The target was acyl carrier protein from Streptomyces: MSARATQSLIDVYREITHLAADADVDLDAPLSDTLHWDSVSQIELIVNAEELYGVRLGEADIRDCRTLGDFIASVERRADAG

The starting binder was an antibody Fv, with its heavy chain (HC) and light chain (LC) each numbered sequentially: VH: QVQLVQSGAEVKKPGSSVKVSCKASGGSFRNDVLSWVRQAPGQGLEWMGWIIQYYGATNYAQKFQGRVIITADESSNTAYMELNSLKSEDTAVYYCAKLVGLPRPGVRTDGPGDRDIWGQGTMVTVSS VL: DIVLTQTPLSLPVSLGDQASISCRSSQSLLRALGKTYLHWYLQKPGQSPKLLIYKVSNRYSGVPDRFSGSGSGTDFTLKISRVEAEDLGVYFCSQSYSFSTVTFGAGTKLELK

Folding the sequences together gives this model.
Amino acid sequence: MSARATQSLIDVYREITHLAADADVDLDAPLSDTLHWDSVSQIELIVNAEELYGVRLGEADIRDCRTLGDFIASVERRADAG
Amino acid sequence: QVQLVQSGAEVKKPGSSVKVSCKASGGSFRNDVLSWVRQAPGQGLEWMGWIIQYYGATNYAQKFQGRVIITADESSNTAYMELNSLKSEDTAVYYCAKLVGLPRPGVRTDGPGDRDIWGQGTMVTVSS
Amino acid sequence: DIVLTQTPLSLPVSLGDQASISCRSSQSLLRALGKTYLHWYLQKPGQSPKLLIYKVSNRYSGVPDRFSGSGSGTDFTLKISRVEAEDLGVYFCSQSYSFSTVTFGAGTKLELK
């Protein structure tokens, strides 16, 4: 379940950052250095994560993350707690 | 449950600006995506942009980038759309609307998600 | 920019007719998660637009079941099984594929012959 949700979230990330569908995604790359990473794309990632993991997220949940890996780990922790 | 009530009709000269208000009643729109859409006489609908107060975010259609400013005042539950450098082709009815299918925090479990809510429209006439 | 092309632009009908309105997108509206944000609105004279169908085929609350939506990718259809007088007006398709833009079709006027 969570592995499939995580793969889907990475697919969304590729789409919103204009990467190829099969591009390698560096989960440790700083989000601050990511092209096409603006407030609109951040909102889109949050909304998709909420749906995929069945959790509630707020603006701080991505703002406090340095990397995509950090965000995924945070969302997974929230989903496991529920 | 939210109603959107807009300010009254305005007549403006070319080169001036207009600021249309959209007051929410029956609840806060802080977590909502609030859009502005206009319709010139006898024409179709044209999306201008949206604001999400929860994220402190705005987004504008490219056609209006640089001329439109969308803001909100939390204390009065009122959003504003300001259009600068008016031309006769800006003559239109301006709507504020909560459109479906846009990103927002939270997902309601008891319905289709977002409610479709439109203000009554504000006629802005730009003439010499 | 995603362009939505509606056909026909004018659709004369008699009450009780079936009606079919097409909306074609300049690019696929299918997102990575299999979702398609294509919607249909009706605007009656002197009124603001009202949502009929959201996300291709879902009827909005209070919309009669004579309205149905279908389609995928680039091609979408709104059907009315038996046109009633209250259905007359201008129909718009709308898309929100990219959260950075929303676009509308030019409209289809459903009117009496």
């Amino acid at each position: 379940m969570s592995a499939r949700a995580t793969q889907s979230l990475i697919d969304v990330y590729r789409e919103i950052t204009h990467l190829a569908a099969d591009a390698d995604v560096d989960l440790d790359a700083p989000l601050s250095d990511t092209l096409h990473w603006d407030s609109v794309s951040q909102i889109e990632l949050i909304v998709n994560a909420e749906e995929l993991y069945g959790v509630r997220l707020g603006e701080a949940d991505i703002r406090d993350c340095r990397t995509l890996g950090d965000f995924i780990a945070s969302v997974e922790r929230r989903a496991d707690a529920g | 449950q939210v109603q959107l009530v807009q300010s009254g009709a305005e007549v403006k000269k070319p080169g001036s600006s207009v600021k249309v208000s959209c007051k929410a009643s029956g609840g806060s729109f802080r977590n909502d995506v609030l859009s502005w859409v206009r319709q010139a006489p006898g024409q179709g609908l044209e999306w201008m942009g949206w604001i999400i107060q929860y994220y402190g975010a705005t987004n504008y259609a490219q056609k209006f980038q640089g001329r439109v400013i969308i803001t909100a005042d939390e204390s009065s539950n009122t959003a504003y759309m300001e259009l600068n450098s008016l031309k006769s082709e800006d003559t239109a009815v301006y709507y504020c609307a909560k459109l479906v299918g846009l990103p927002r925090p939270g997902v309601r479990t008891d319905g289709p998600g977002d409610r479709d809510i439109w203000g009554q429209g504000t006629m802005v006439t730009v003439s010499s | 920019d995603i362009v939505l092309t509606q056909t026909p632009l004018s659709l004369p009908v008699s009450l009780g007719d079936q009606a079919s309105i097409s909306c074609r997108s300049s690019q696929s509206l299918l997102r990575a998660l299999g979702k398609t944000y294509l919607h249909w609105y009706l605007q009656k004279p002197g009124q603001s637009p009202k949502l009929l169908i959201y996300k291709v085929s879902n009827r909005y609350s209070g919309v009669p079941d004579r309205f149905s939506g279908s389609g995928s990718g680039t091609d979408f259809t709104l059907k009315i099984s038996r046109v009633e007088a209250e259905d007359l007006g201008v129909y718009f398709c709308s898309q929100s594929y990219s959260f950075s833009t929303v676009t509308f079709g030019a409209g289809t006027k459903l009117e009496l012959k």

All structures and binding effects described here were predicted by computation, not measured in a laboratory.

After HC Y55Q + HC G106L, the binder was predicted to bind more loosely than the starting design. HC Tyr55 in CDR-H2 had packed against target Ile43, Ile46 and Glu59, whereas glutamine only grazed Ser39 and Ile43. In CDR-H3, HC Leu106 took over the tyrosine's patch but lost the glycine's backbone hydrogen bond to target Glu50, apparently a poor exchange. Neither mutation was kept.

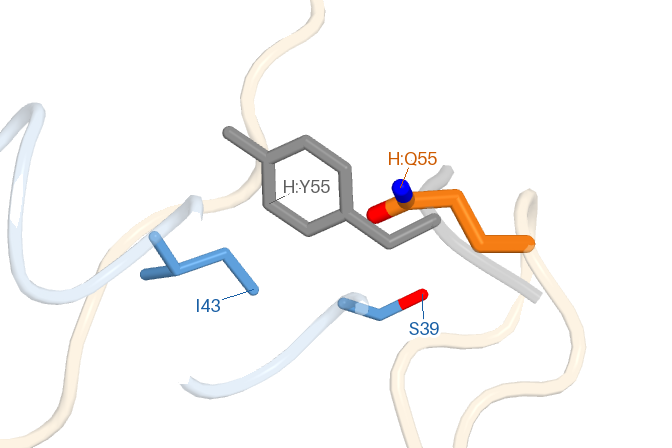
HC Y55Q near target Ser39 and Ile43, with the old binder overlaid on the new pose, the old side chain gray, the new one orange and target residues blue. These views use one predicted model apiece and draw its polar contacts as dashes; the text counts only contacts that most of the models share.

For HC Y55I + HC A57L, the prediction was essentially no change in binding. HC Ile55 retained packing against target Glu59 but not Ile43 or Ile46, while the larger HC Leu57, also in CDR-H2, settled against target Ser39. The gain may have offset the loss, and the starting design was retained.

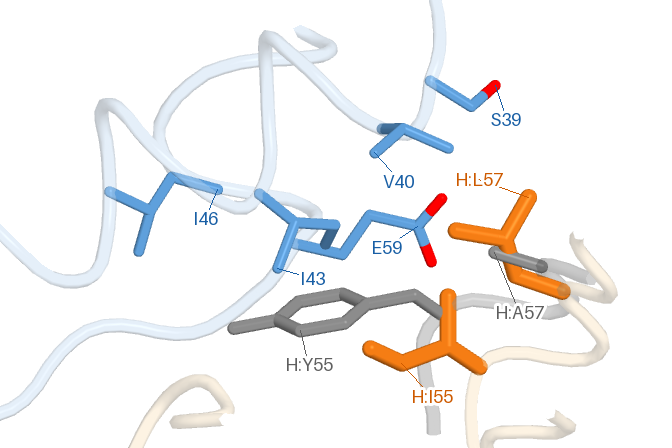
HC Y55I + HC A57L with target Ser39, Val40, Ile43, Ile46 and Glu59.

In the HC Y54L + LC K35R mutant, computed recognition of the target was about equal to that of the best design so far. HC residue 54 in CDR-H2 made only marginal contact as either tyrosine or leucine. In CDR-L1, LC Arg35 preserved the lysine's salt bridge to target Glu51 and added a hydrogen bond to Asn48, but LC Tyr97 lost its hydrogen bond to target Glu15. Either positive side chain seemed acceptable, and the pair was not adopted.

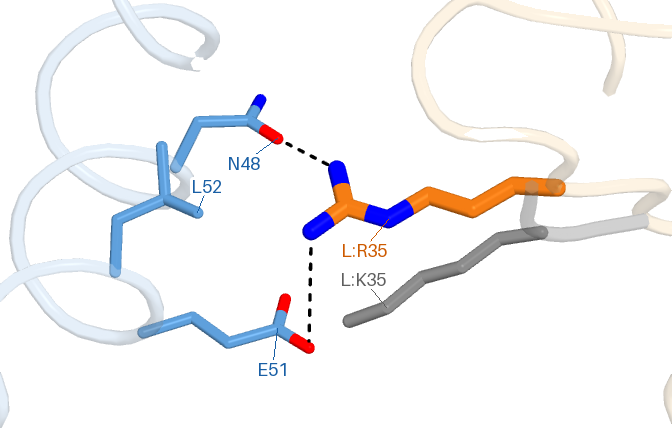
LC K35R with target Asn48, Glu51 and Leu52.

According to the prediction, HC P105G + HC G106D in CDR-H3 made the binder no better or worse at holding the target. HC residue 105 remained peripheral, and HC Asp106 gave up the backbone hydrogen bond to target Glu50. HC Tyr54 gained a hydrogen bond to the backbone of target Leu57, while HC Arg104 approached the similarly charged target Arg56. These effects may have cancelled, and the mutations were set aside.

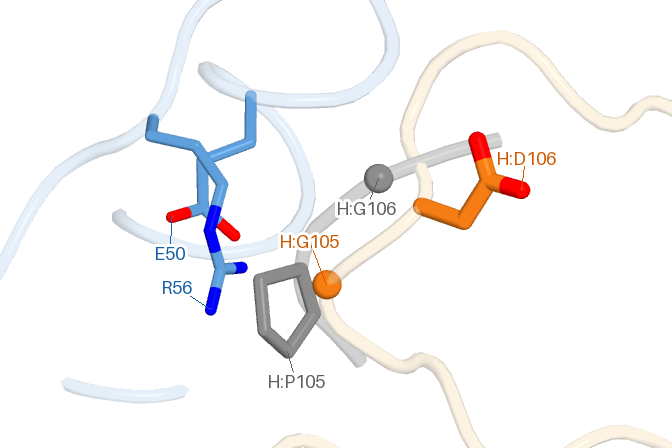
HC P105G + HC G106D near target Glu50 and Arg56, with the old binder overlaid on the new pose.

The LC R31G mutant was modelled as a worse binder than the best design so far. LC Arg31 in CDR-L1 had rested against target Glu15 and formed salt bridges with Glu15 and Glu44. Glycine left only a faint contact with Glu15, suggesting that these acidic helix residues needed a positive partner long enough to reach them. The arginine stayed.

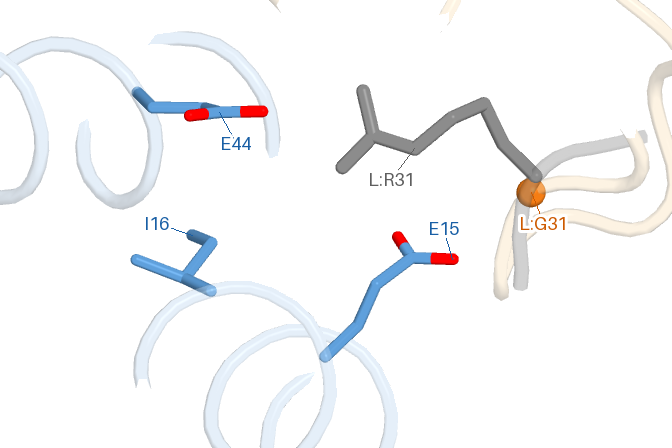
LC R31G with target Glu15, Ile16 and Glu44.

After HC Y55I + LC K35L, the binder was expected to bind more loosely. It could not be placed reliably on the target, so no new contacts explained the result. The mutations removed the HC Tyr55 ring and the LC Lys35 charge that had paired with target Glu51. Because HC Y55I had been tolerated alongside HC A57L, the lost charge was a plausible cause, though it was not tested alone. Both mutations were discarded.

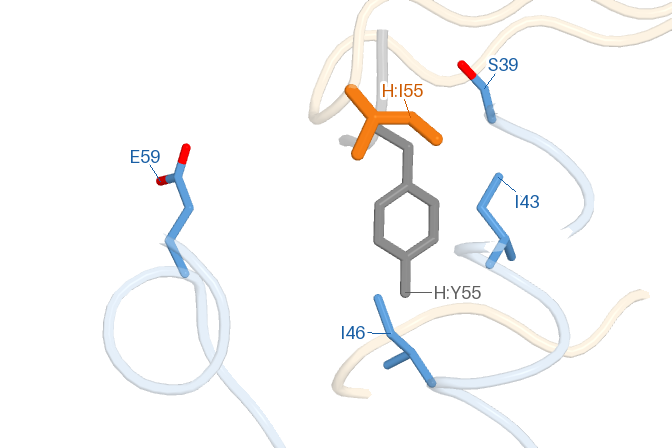
HC Y55I with target Ser39, Ile43, Ile46 and Glu59.

For LC L33F + LC F99P, the prediction was weaker binding. LC Leu33 in CDR-L1 had lain against target Val12, Asn48 and Leu52, whereas the bulkier phenylalanine met Ser8 and Leu52. In CDR-L3, LC Phe99 had packed against target Glu44, but proline only brushed Val40 and Glu44. Poorer fit at either site could have been responsible, and the starting design remained in place.

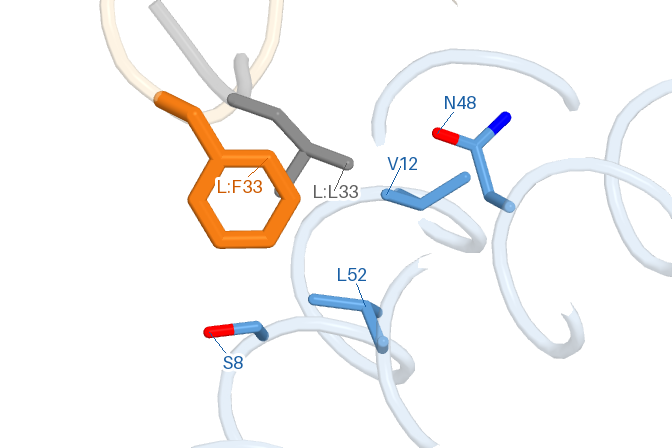
LC L33F with target Ser8, Val12, Asn48 and Leu52.

In the LC S100R mutant, predicted recognition of the target improved over the best design so far. The CDR-L3 serine had scarcely reached target Val40. Arginine packed against that valine, formed a salt bridge with target Asp38 and hydrogen-bonded to Ser41, its long stem and charged tip apparently suiting this mixed surface. Elsewhere, HC Asn31 gained a hydrogen bond to target Arg56, and HC Tyr54 packed against Arg56 and bonded to the Leu57 backbone, while HC Tyr55 lost its packing against target Glu59. LC S100R was carried forward.

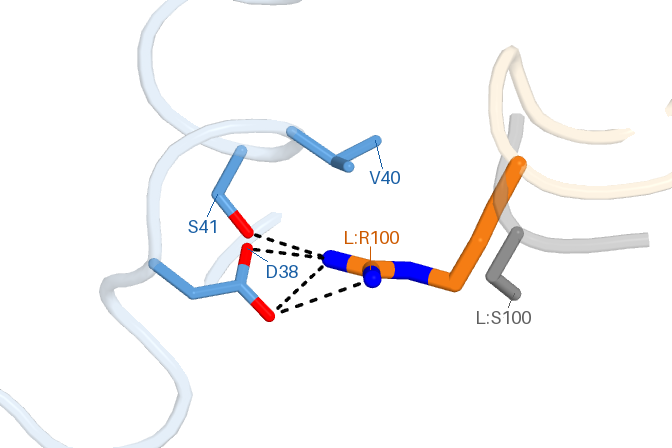
LC S100R with target Asp38, Val40 and Ser41.

According to the prediction, HC Y55S + HC G106S made this updated binder worse at holding the target. HC Tyr55 had covered target Ile43, Ile46, Val47 and Gly58 and hydrogen-bonded to Glu50, whereas serine merely skimmed Ser39. HC Ser106 kept the backbone bond to target Glu50 and added a side-chain bond, but the binder shifted and lost the recently gained contacts with Arg56 and Leu57. Uncovering the hydrophobic patch probably outweighed the added bond, and the pair was dropped.

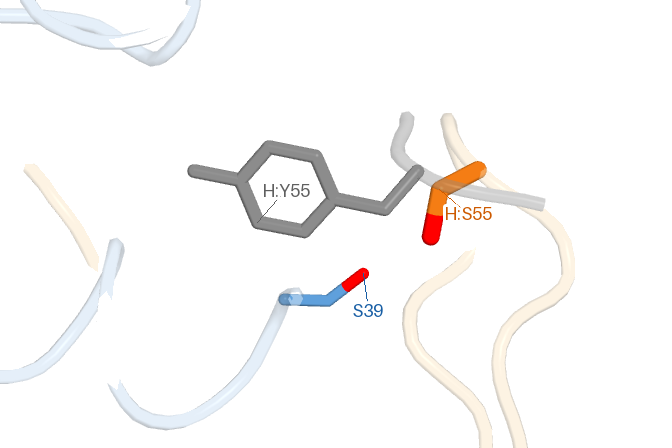
HC Y55S near target Ser39, with the old binder overlaid on the new pose.

The LC R31K mutant was computed to be about as good a binder as the best design so far. Lysine reproduced the arginine's packing against target Glu15 and its salt bridges with Glu15 and Glu44, and HC Tyr54 gained a hydrogen bond to target Arg56. Positive charge therefore seemed to matter more than the group that carried it. The mutation was not adopted from this mutant.

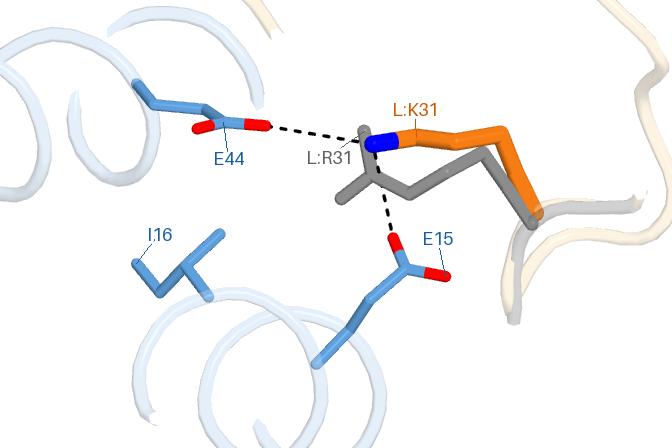
LC R31K with target Glu15, Ile16 and Glu44.

After HC P105V + LC R100S, the binder was predicted to bind less tightly. Reverting to serine removed the LC Arg100 interactions with target Asp38 and Ser41 and most of the contact with Val40. HC Val105 also lost the proline's light contacts with target Val47, Glu50 and Arg56. The result agreed with the earlier benefit of the arginine, although the valine may have contributed. Neither mutation was retained.

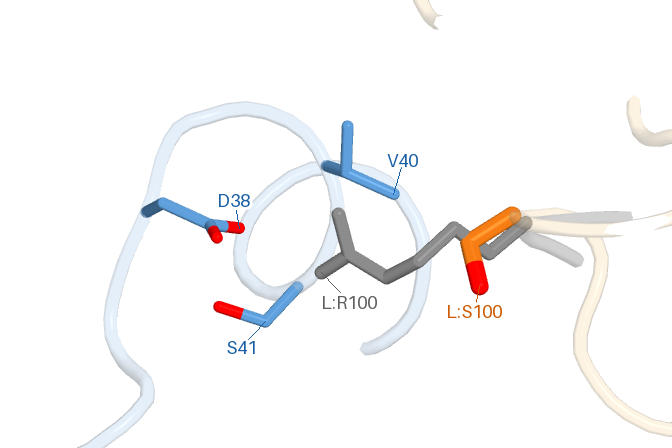
LC R100S with target Asp38, Val40 and Ser41.

For HC P105L + LC F99Q, the prediction was much weaker binding. HC Leu105 found no stable contact, and LC Gln99 only grazed target Glu44 where phenylalanine had packed against Ile43 and Glu44. The losses extended to the hydrogen bonds from HC Tyr54 to target Leu57 and from LC Arg100 to target Ser41, and HC Tyr55 traded target Val47 for Glu59. A polar residue at LC 99 and a less rigid CDR-H3 could each have contributed. The pair was rejected.

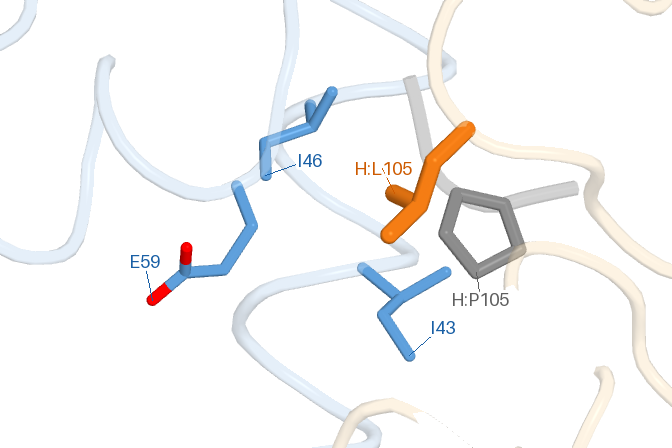
HC P105L with target Ile43, Ile46 and Glu59, the old binder overlaid on the new pose.

In the HC I52R + LC R31L mutant, modelled recognition of the target was far poorer than in the best design so far. LC Leu31 still lay against target Glu15 but could form no salt bridge. HC Arg52 in CDR-H2 made closer contact with target Ile43, bringing a charged side chain to a hydrophobic surface, and HC Asn31 and HC Tyr54 lost their hold on the target loop at Arg56 and Leu57. The lost salt bridges echoed LC R31G, but the mutations' effects could not be separated. Both were discarded.

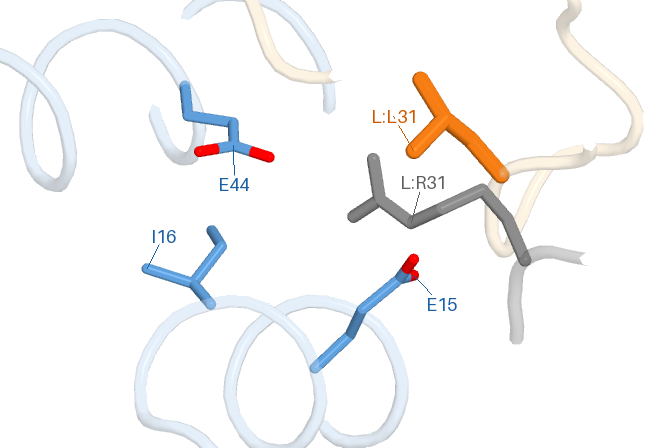
LC R31L with target Glu15, Ile16 and Glu44.

According to the prediction, HC Y55F + LC F99L made the binder better at holding the target. HC Phe55 lost the tyrosine's hydrogen bond to target Glu50 but still covered Ile43, Ile46, Val47 and Gly58 and also reached Glu59, suggesting that the ring mattered more than the hydroxyl. LC Leu99 gave up packing against target Ile43, kept it against Glu44 and added a backbone hydrogen bond to that glutamate. HC Pro105 settled against target Val47, while LC Arg31 lost its salt bridge to target Glu44. The gain could not be assigned to either mutation alone, and both were carried forward.

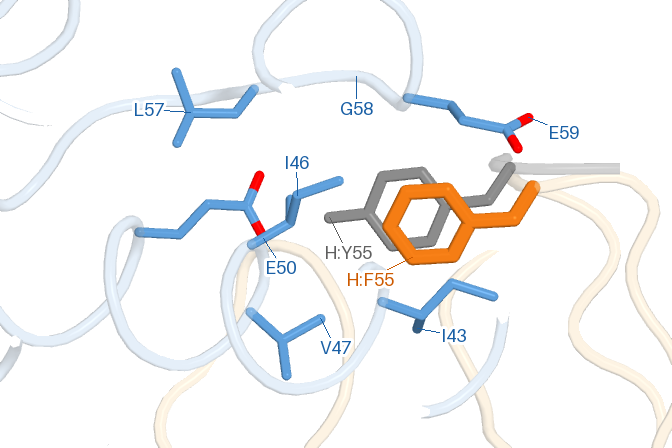
HC Y55F with target Ile43, Ile46, Val47, Glu50, Leu57, Gly58 and Glu59.

The HC V33F + LC R31K mutant was predicted to be a better binder than the best design so far. HC Val33 in CDR-H1 had made no lasting contact, whereas the larger phenylalanine reached target Ile43. LC Lys31 kept the salt bridge to target Glu15 and restored the one to Glu44. Nearby, LC Ala32 and LC Leu33 gained packing against target Val12 and Leu52, respectively, and LC Ser98 replaced LC Leu99 in hydrogen-bonding to Glu44. HC Asn31 and HC Tyr54 lost their contacts with target Arg56. The earlier neutral result for LC R31K pointed toward the phenylalanine, but the lysine may also have helped in this changed background. Both mutations were kept.

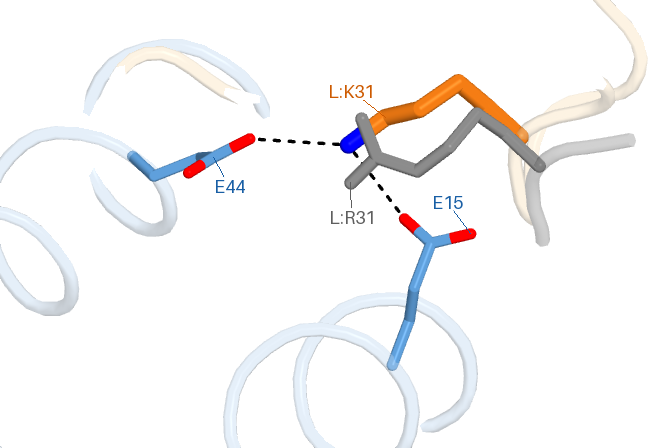
LC R31K with target Glu15 and Glu44.

The best design overall carried HC V33F + HC Y55F + LC R31K + LC F99L + LC S100R. It was predicted to bind far better than the starting design, with a confidently modelled interface. Its sequence was: VH: QVQLVQSGAEVKKPGSSVKVSCKASGGSFRNDFLSWVRQAPGQGLEWMGWIIQYFGATNYAQKFQGRVIITADESSNTAYMELNSLKSEDTAVYYCAKLVGLPRPGVRTDGPGDRDIWGQGTMVTVSS VL: DIVLTQTPLSLPVSLGDQASISCRSSQSLLKALGKTYLHWYLQKPGQSPKLLIYKVSNRYSGVPDRFSGSGSGTDFTLKISRVEAEDLGVYFCSQSYSLRTVTFGAGTKLELK

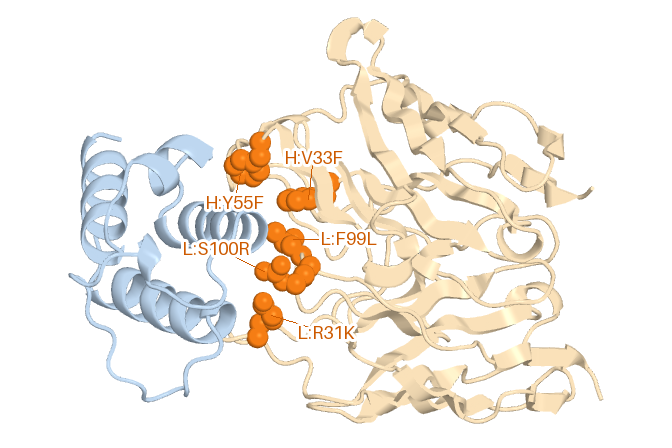
The whole final complex, with the target pale blue, the binder pale orange and the side chains that differ from the start as orange spheres.

Taken together, the predictions favored positive side chains facing the target's acidic residues: LC Arg100 at Asp38, lysine or arginine at LC 31 for Glu15 and Glu44, and either of these at LC 35 for Glu51. They also favored nonpolar cover for the target's helical patch of Ile43, Ile46 and Val47, supplied by an aromatic ring at HC 55 and supported by HC Phe33, HC Pro105 and LC Leu99. They disfavored removing the charge at LC 31 or LC 100. On the less direct evidence of paired mutations, they also argued against a small or polar nonaromatic residue at HC 55, proline or glutamine at LC 99, valine or leucine at HC 105, leucine at LC 35, phenylalanine at LC 33 and arginine at HC 52.